# Side-chain replacements in a minibinder for a Spo0B domain-containing protein

Target, a Spo0B domain-containing protein from Bacillales (possibly one domain of it): MTIKPLTINEVLRFANHDFLNQLNLIQMNLDLQRIEEAKQIIKDIANDSKMLSNINKLQLPRTSEWLQTFAWRFPAIELKLYSDVKQAVNQPTLDETIVQYLENTVIHIYDGLDAYAEHQLQIVTKSDTAQFQLIFHLTGNWEQTPLLKEIEHMCIDMIEVTQNSLHYILSAGLE

Starting minibinder, 64 residues: PEDKEIGLEQEVHETQERLINSLLETIAIIDNGLAKDPTLTLSRAFQTAKKDFQAALKEIDKKA

The predicted pose of the binder on its target:
């Protein structure tokens, strides 16, 4: 049940294995003459890569790594990434603070996830000349809702904290 | 050395990107109505890309 740190080599091998699984899914749909489904899988793979590339423009390497490796560390939760980065953040203190907050949020509920529910985490990152914003929205069903604390160096807006939805927004000024 | 093994993993990842981009180009051809048989066209492009990726993975396994 303990999630261990991954080496760079393990990350790459894990990503390659996931890609093989996606190729097998594409093959299955093509064998069944389901071309629109096969096309959608290809487009989803490409979109995920595009979102990760856009997130890297934040210049928050710890946060980017946390998001890139999320699915392998928390396989019971499906991650969906959306990103609209127009301005680099490049602030190591924020980077570390964000990663610790996100990790602590997920760890506190992960072992209590309802095995028969679907769990989805939507992460939206936005940045412009005025501010950085990260939207965290986890949906599903879990036994214990963590008590969310204030976050250092950033503002947090707690939209919803229930058994089925954990929704908050992290923000910081960039001026 | 171990650095060469990490370099091979990176090359495989770059191959994934080329494979996906090639498949997206094929999808664009299909969506623009330029393929007589869209399923066959995508299947042929997919088989080539899958073969190339599997060969790249096999090279890494030999060096592990």
């Amino acid at each position: 049940m303990t999630i261990k740190p991954l080496t760079i080599n393990e990350v790459l091998r894990f990503a390659n294995h996931d890609f093989l699984n996606q190729l097998n899914l594409i093959q299955m749909n093509l064998d069944l003459q389901r071309i629109e489904e096969a096309k959608q899988i290809i487009k989803d793979i490409a979109n995920d890569s595009k979102m990760l590339s856009n997130i890297n423009k934040l210049q928050l390497p710890r946060t980017s790594e946390w998001l890139q490796t999320f699915a392998w560390r928390f396989p019971a939760i499906e991650l969906k990434l959306y990103s609209d980065v127009k301005q680099a953040v490049n602030q190591p203190t924020l980077d570390e603070t964000i990663v610790q907050y996100l990790e602590n949020t997920v760890i506190h509920i992960y072992d209590g996830l309802d095995a028969y529910a679907e769990h989805q985490l939507q992460i939206v990152t936005k940045s412009d000349t005025a501010q950085f914003q990260l939207i965290f929205h986890l949906t599903g069903n879990w036994e214990q809702t963590p008590l969310l604390k204030e976050i250092e160096h950033m503002c947090i807006d707690m939209i919803e904290v229930t058994q089925n939805s954990l929704h908050y927004i992290l923000s910081a000024g960039l001026e | 050395p171990e650095d060469k093994e990490i370099g091979l993993e990176q090359e495989v990842h770059e191959t994934q990107e080329r494979l996906i981009n090639s498949l997206l180009e094929t999808i664009a051809i299909i969506d623009n109505g330029l393929a007589k048989d869209p399923t066959l066209t995508l299947s042929r492009a997919f088989q080539t890309a899958k073969k190339d990726f599997q060969a790249a993975l096999k090279e890494i396994d030999k060096k592990a």

The site is largely helical. Target Phe19, Leu20, Leu23, Ile26, Leu30, Ile42 and Ile45 form a hydrophobic surface, bordered by polar groups, that meets the binder's two helices. Every structure and binding verdict here comes from computation rather than experiment.

Each design is built on, and compared with, the best so far, called the incumbent. Residues belong to the binder unless marked as the target's.

## L19Y and F53M

Q: Does the L19Y/F53M variant improve predicted binding?

A: No, it is a large regression. In the incumbent, Leu19 and Phe53 both rest against target Phe19 and Leu23. The variant cannot be placed reliably, so contacts cannot show which replacement is responsible.

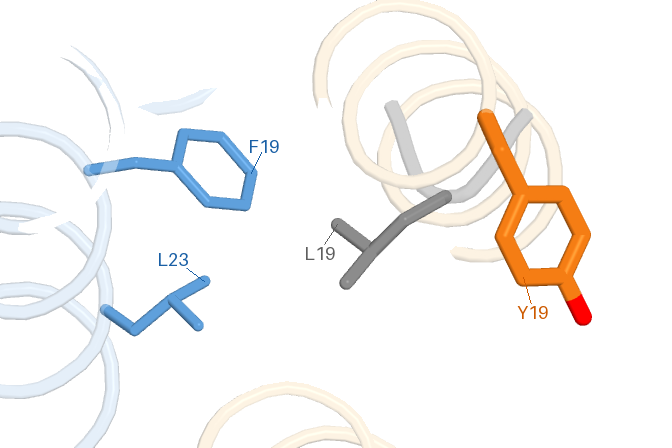
L19Y overlaid on the incumbent's pose, with the old side chain gray, the new one orange, and target Phe19 and Leu23 blue. Dashes in these pictures mark polar contacts in a single prediction; only those that persist from model to model count as bonds in the text.

## E5D

Q: In which direction does E5D push predicted binding?

A: Nowhere; it stays about level. Glu5 grazes target Asn9, while the shorter aspartate keeps the charge and meets target Ile8. The incumbent stays.

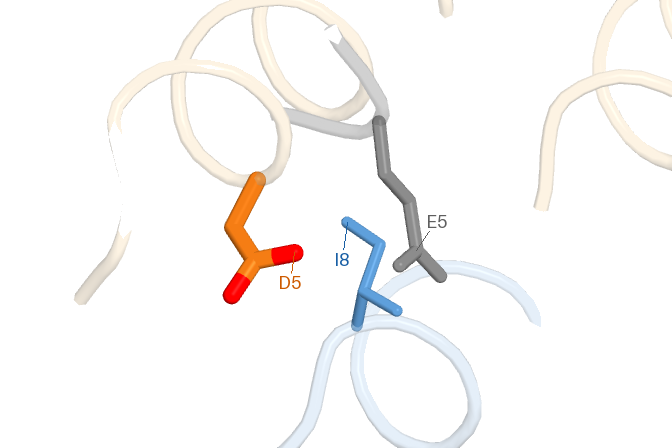
E5D beside target Ile8, with the old binder overlaid on the new pose.

## I20V and T39I

Q: If I introduce I20V and T39I, does predicted binding go down?

A: No, it holds about steady. The smaller Val20 retains contact with target Phe19, Ile45 and Ala46. Ile39 keeps threonine's contact with target Gln33 and adds target Ile35. Both replacements may be minor, or they may cancel; neither is kept.

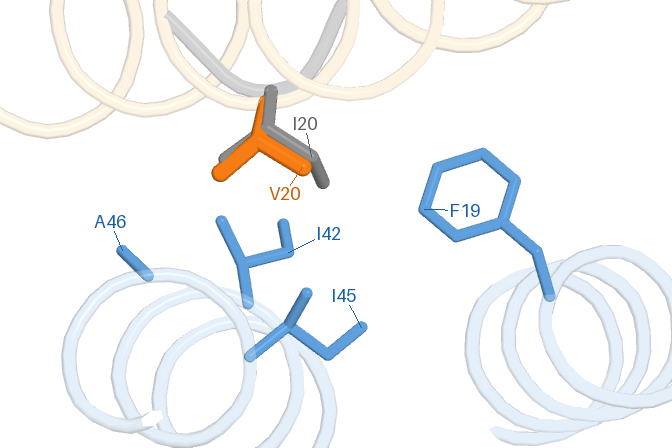
I20V among target Phe19, Ile42, Ile45 and Ala46.

## V12K and I20Y

Q: Is V12K with I20Y predicted to help, hurt or be neutral?

A: It hurts badly, leaving no dependable pose. In the incumbent, Val12 touches target Asn16, and Ile20 fits against target Phe19, Ile45 and Ala46. Tyrosine may be too bulky there, though the new lysine could also contribute.

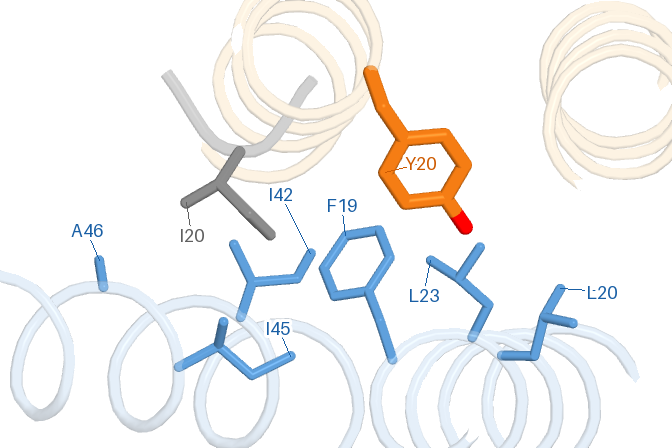
I20Y overlaid on the incumbent's pose, near target Phe19, Ile42, Ile45 and Ala46.

## Q47S

Q: Does Q47S represent an improvement in modelled binding?

A: No, it is about the same. Gln47 hydrogen-bonds to target Gln27, whereas the shorter serine finds no lasting partner. Elsewhere, Glu9 comes near the like-charged target Glu65. The hydrogen bond appears dispensable, but the incumbent stands.

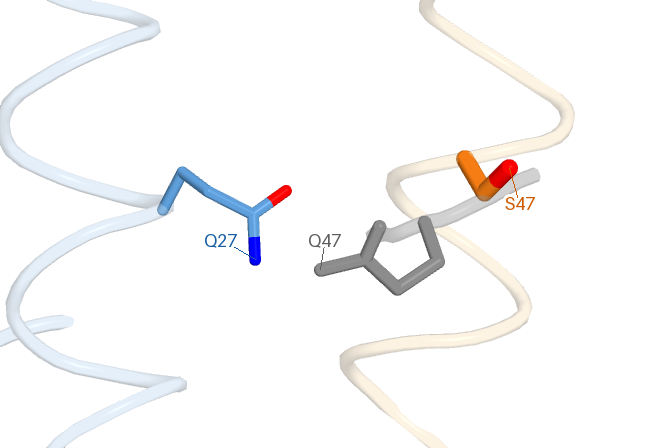
Q47S opposite target Gln27.

## L57M and D61F

Q: Which way do L57M and D61F push predicted binding?

A: Upward, and both are carried forward. Met57 touches target Asn16, as leucine does. Near the end of the second helix, Asp61 has no stable contact, while Phe61 reaches target Leu12, Arg13 and Asn16. Glu9 also meets target Ile8 and nears target Glu65. Surface buried by the ring is a plausible cause, though neither replacement is tested alone.

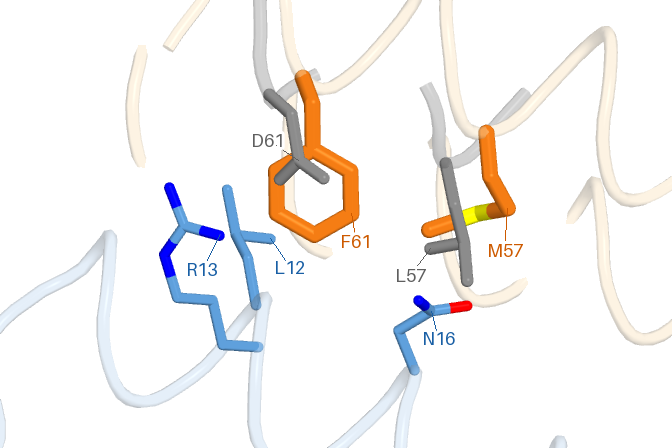
D61F and L57M by target Leu12, Arg13 and Asn16, with the old binder overlaid on the new pose.

## I6M and F46Q

Q: If I introduce I6M and F46Q, does modelled binding fall?

A: Yes, steeply, and no reliable pose emerges. Ile6 only brushes target Pro61, but Phe46 lies across target Leu23, Ile26, Gln27 and Leu30. A polar amide may suit this mostly oily patch poorly, although the effect of I6M cannot be separated.

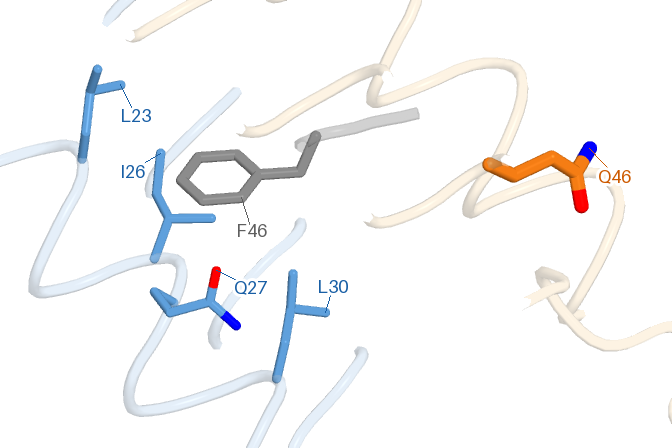
F46Q overlaid on the incumbent's pose, facing target Leu23, Ile26, Gln27 and Leu30.

## Q16V and F53Y

Q: How does Q16V with F53Y rate in prediction: helpful, harmful or neutral?

A: Helpful, and this design becomes the incumbent. Val16 offers target Phe19 a nonpolar neighbour in place of glutamine. Phe53 contacts target Phe19 and Leu23, whereas Tyr53 contacts target Phe19 and Leu20 and hydrogen-bonds to target Asn16. Elsewhere, Glu9 settles against target Glu65, and Ile20 leaves target Phe19. Either the closer hydrophobic match or the added hydroxyl could explain the gain.

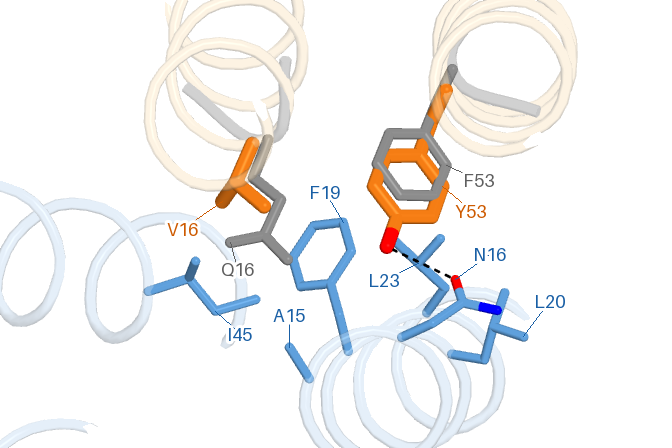
F53Y and Q16V with target Asn16, Phe19, Leu20 and their neighbours.

## L23Y and Q54I

Q: Does the L23Y/Q54I variant improve computed binding?

A: No, it is far worse. Binder Tyr23 keeps leucine's contact with target Ile42 and adds target Leu23. Ile54 rests on target Leu20, which glutamine only skims. Along the first helix, Leu8, Glu9 and Val12 pick up target Leu12, while some contacts with target Ile8 and Val11 lapse. These changes do not readily explain so large a loss.

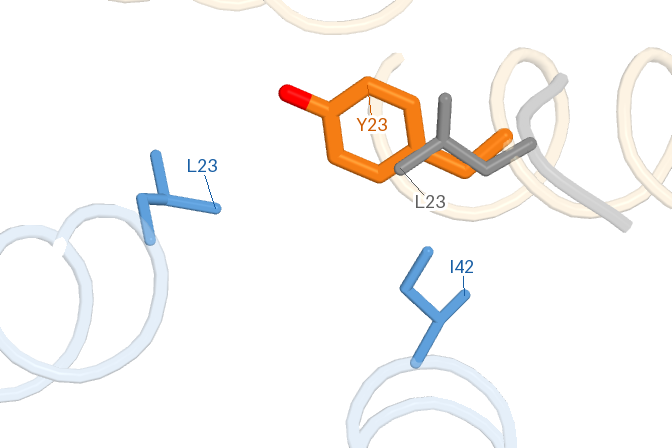
Binder replacement L23Y beside target Leu23 and Ile42.

## E9D and Y53N

Q: In which direction do E9D and Y53N move predicted binding?

A: Downward. Glu9 lies against target Ile8, Val11 and Glu65, but Asp9 merely grazes target Leu12 and Gln68. Asn53 keeps target Phe19 while losing target Leu20 and the hydrogen bond to target Asn16. Met57, Ile60 and Phe61 also shed contacts. Both side chains are shorter, so lost reach at either position may be responsible.

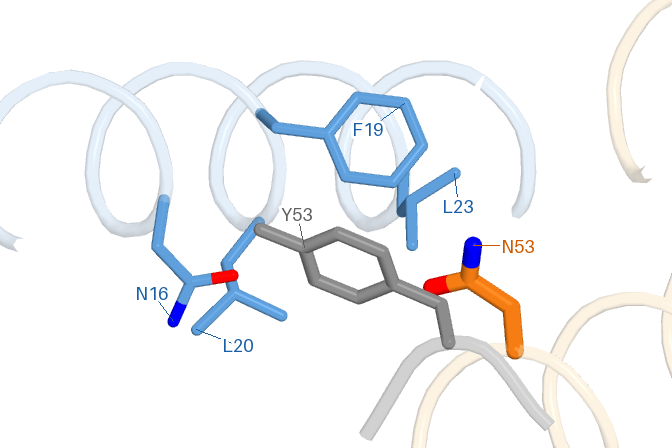
Y53N near target Asn16, Phe19, Leu20 and Leu23.

## F46V

Q: If I introduce F46V, does predicted binding go down?

A: No, it goes up, and Val46 is kept. Valine touches only target Leu23, giving up the ring's contacts with target Ile26, Gln27 and Leu30. Elsewhere, Asp3 gains a salt bridge with target Arg62, Gln10 a hydrogen bond to target Asn56, and Ile20 a contact with target Ile42. Some others lapse, including the bond from Tyr53 to target Asn16. A smaller nonpolar residue may let the whole binder seat more favorably.

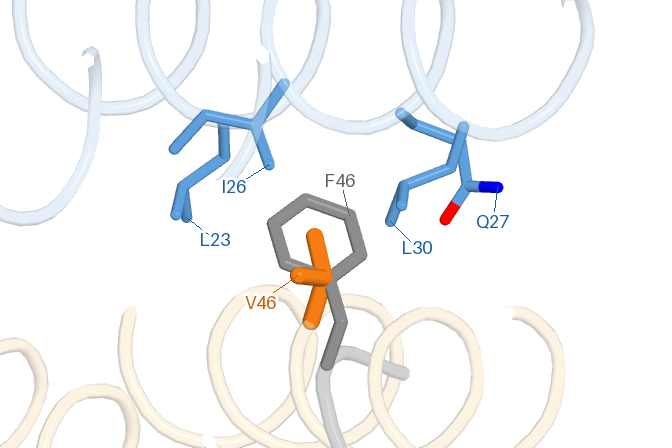
F46V facing target Leu23, Ile26, Gln27 and Leu30.

## L42Q

Q: Is L42Q expected to help, hurt or make no difference?

A: It hurts greatly, and the binder's placement becomes uncertain. Leu42 spans target Leu30 and Ile42. Glutamine is similar in size, so the likely cost is burying a polar group between hydrophobic side chains.

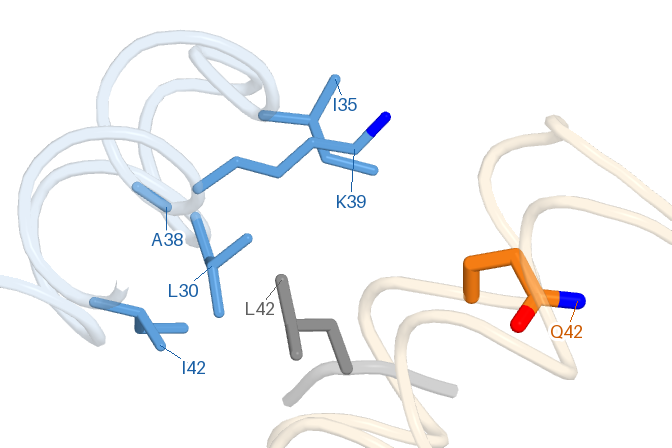
L42Q overlaid on the incumbent's pose, near target Leu30, Ile35 and Ile42.

## E17R

Q: Is E17R an improvement in predicted binding?

A: No, a regression. Glu17 hydrogen-bonds to target Ser53, whereas arginine only brushes target Ser49 and Ser53. Asp3 and Ile6 also lose hold of target Arg62. Arginine's side chain cannot accept a hydrogen bond as glutamate's does, and nearby target Lys50 may repel it.

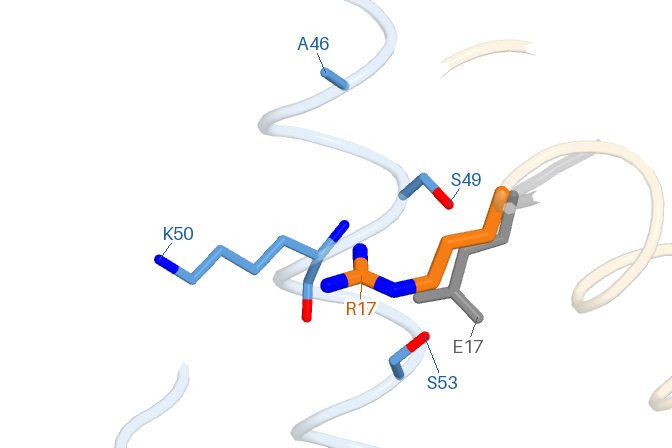
E17R beside target Ala46, Ser49, Lys50 and Ser53.

## E9D and L42E

Q: Where do E9D and L42E send modelled binding?

A: Far downward, with no trustworthy pose. E9D shortens a side chain that reaches target Ile8, Val11 and Glu65. L42E puts a charge where leucine meets target Leu30 and Ile42. Given the L42Q result, losing leucine could suffice, though E9D may add to the damage.

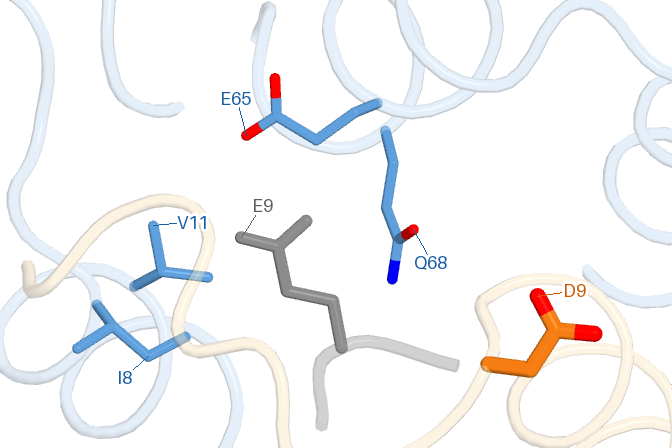
E9D overlaid on the incumbent's pose, among target Ile8, Val11, Glu65 and Gln68.

## A49L

Q: If I make A49L, does computed binding drop?

A: Yes, it drops. Ala49 scarcely reaches target Leu23, while leucine engages target Phe19 and Leu23. However, Leu19, Leu24 and Val46 lose their respective contacts with target Phe19, Ile42 and Leu23. The added bulk seems to displace useful packing.

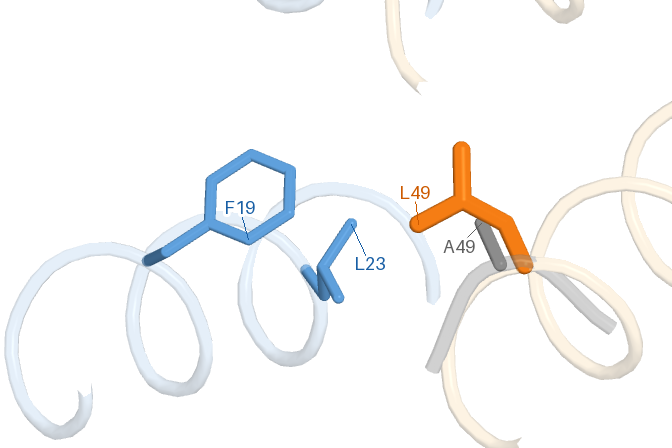
A49L against target Phe19 and Leu23.

## T39S

Q: What is the predicted verdict on T39S: helps, hurts or neutral?

A: It hurts severely. In the incumbent, Thr39 touches target Leu30. Serine, lacking threonine's methyl group, makes no lasting contact, and the distant salt bridge from Asp3 to target Arg62 also disappears. That methyl may help anchor this end of the second helix.

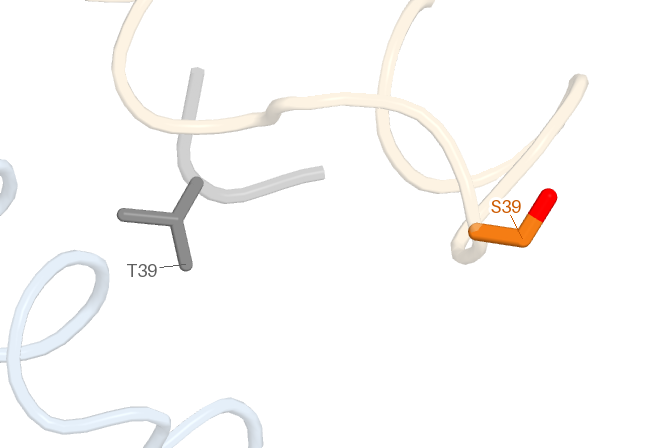
T39S with the old binder overlaid on the new pose and no target residue near enough to draw.

## T39I

Q: Does T39I improve predicted binding?

A: Yes, and it is carried forward. Isoleucine retains threonine's contact with target Leu30 and adds target Gln33 and Ile35, suggesting that more nonpolar surface pays here. Its neutral result alongside I20V could reflect a cost from Val20 or the different incumbent.

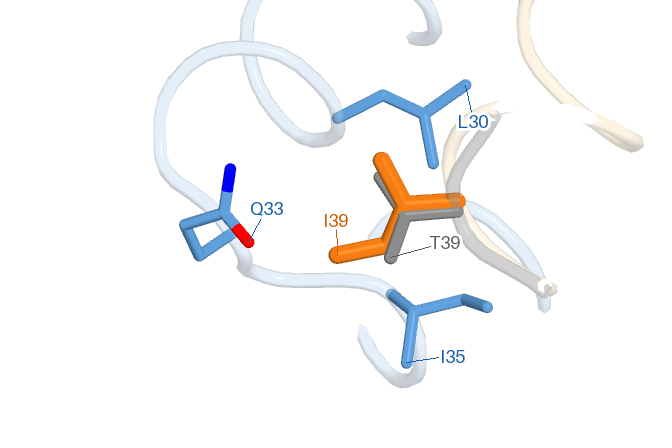
T39I beside target Leu30, Gln33 and Ile35.

## D3H and S43P

Q: In which direction do D3H and S43P push predicted binding?

A: Downward, so the incumbent stays. His3 loses aspartate's salt bridge with target Arg62, and Pro1 and Ile6 lose contacts there too. Pro43 trades serine's hydrogen bond to target Gln27 for contact with target Leu30. Although Val46 and Phe61 gain contacts, the missing polar interactions or proline's strain on the helix may outweigh them.

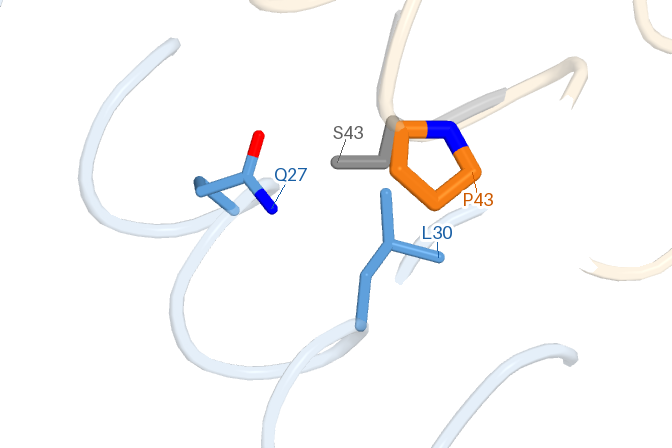
S43P near target Gln27 and Leu30.

## The overall best design

The best design carries Q16V, T39I, F46V, F53Y, L57M and D61F. It ranks far above the start in predicted binding, and its interface is modelled with confidence.

Its sequence: PEDKEIGLEQEVHETVERLINSLLETIAIIDNGLAKDPILTLSRAVQTAKKDYQAAMKEIFKKA

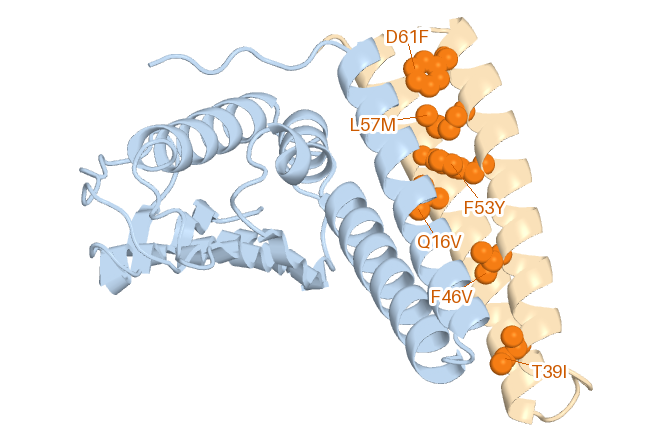
The final complex, with the target pale blue, the binder pale orange and side chains that differ from the start as orange spheres.

## What this target wants from a binder

The predictions favor a hydrophobic core of moderately sized side chains. Val16 and Leu19 cover target Phe19, while binder Ile20, Leu23, Leu24 and Ile27 gather around target Ile42. Single replacements give the clearest preferences: nonpolar Ile39 and Leu42 beside target Leu30, compact Val46 against target Leu23, and a small Ala49.

Paired replacements suggest, less firmly, that aromatic rings suit position 53, near target Phe19 and Leu20, and position 61, near target Leu12 and Arg13. Outside the core, the models favor Glu17 bonding to target Ser53, and probably Asp3 pairing with target Arg62.

The predictions argue against polarity at binder position 42, serine at 39, extra bulk at 49 and arginine at 17. Tyrosine at 19, 20 or 23, aspartate at 9, proline at 43, glutamine at 46 and nonaromatic residues at 53 also warrant caution, although each fares poorly only in designs that carry a second replacement. Added contacts alone are an unreliable guide, so judge each side chain by how the whole interface responds.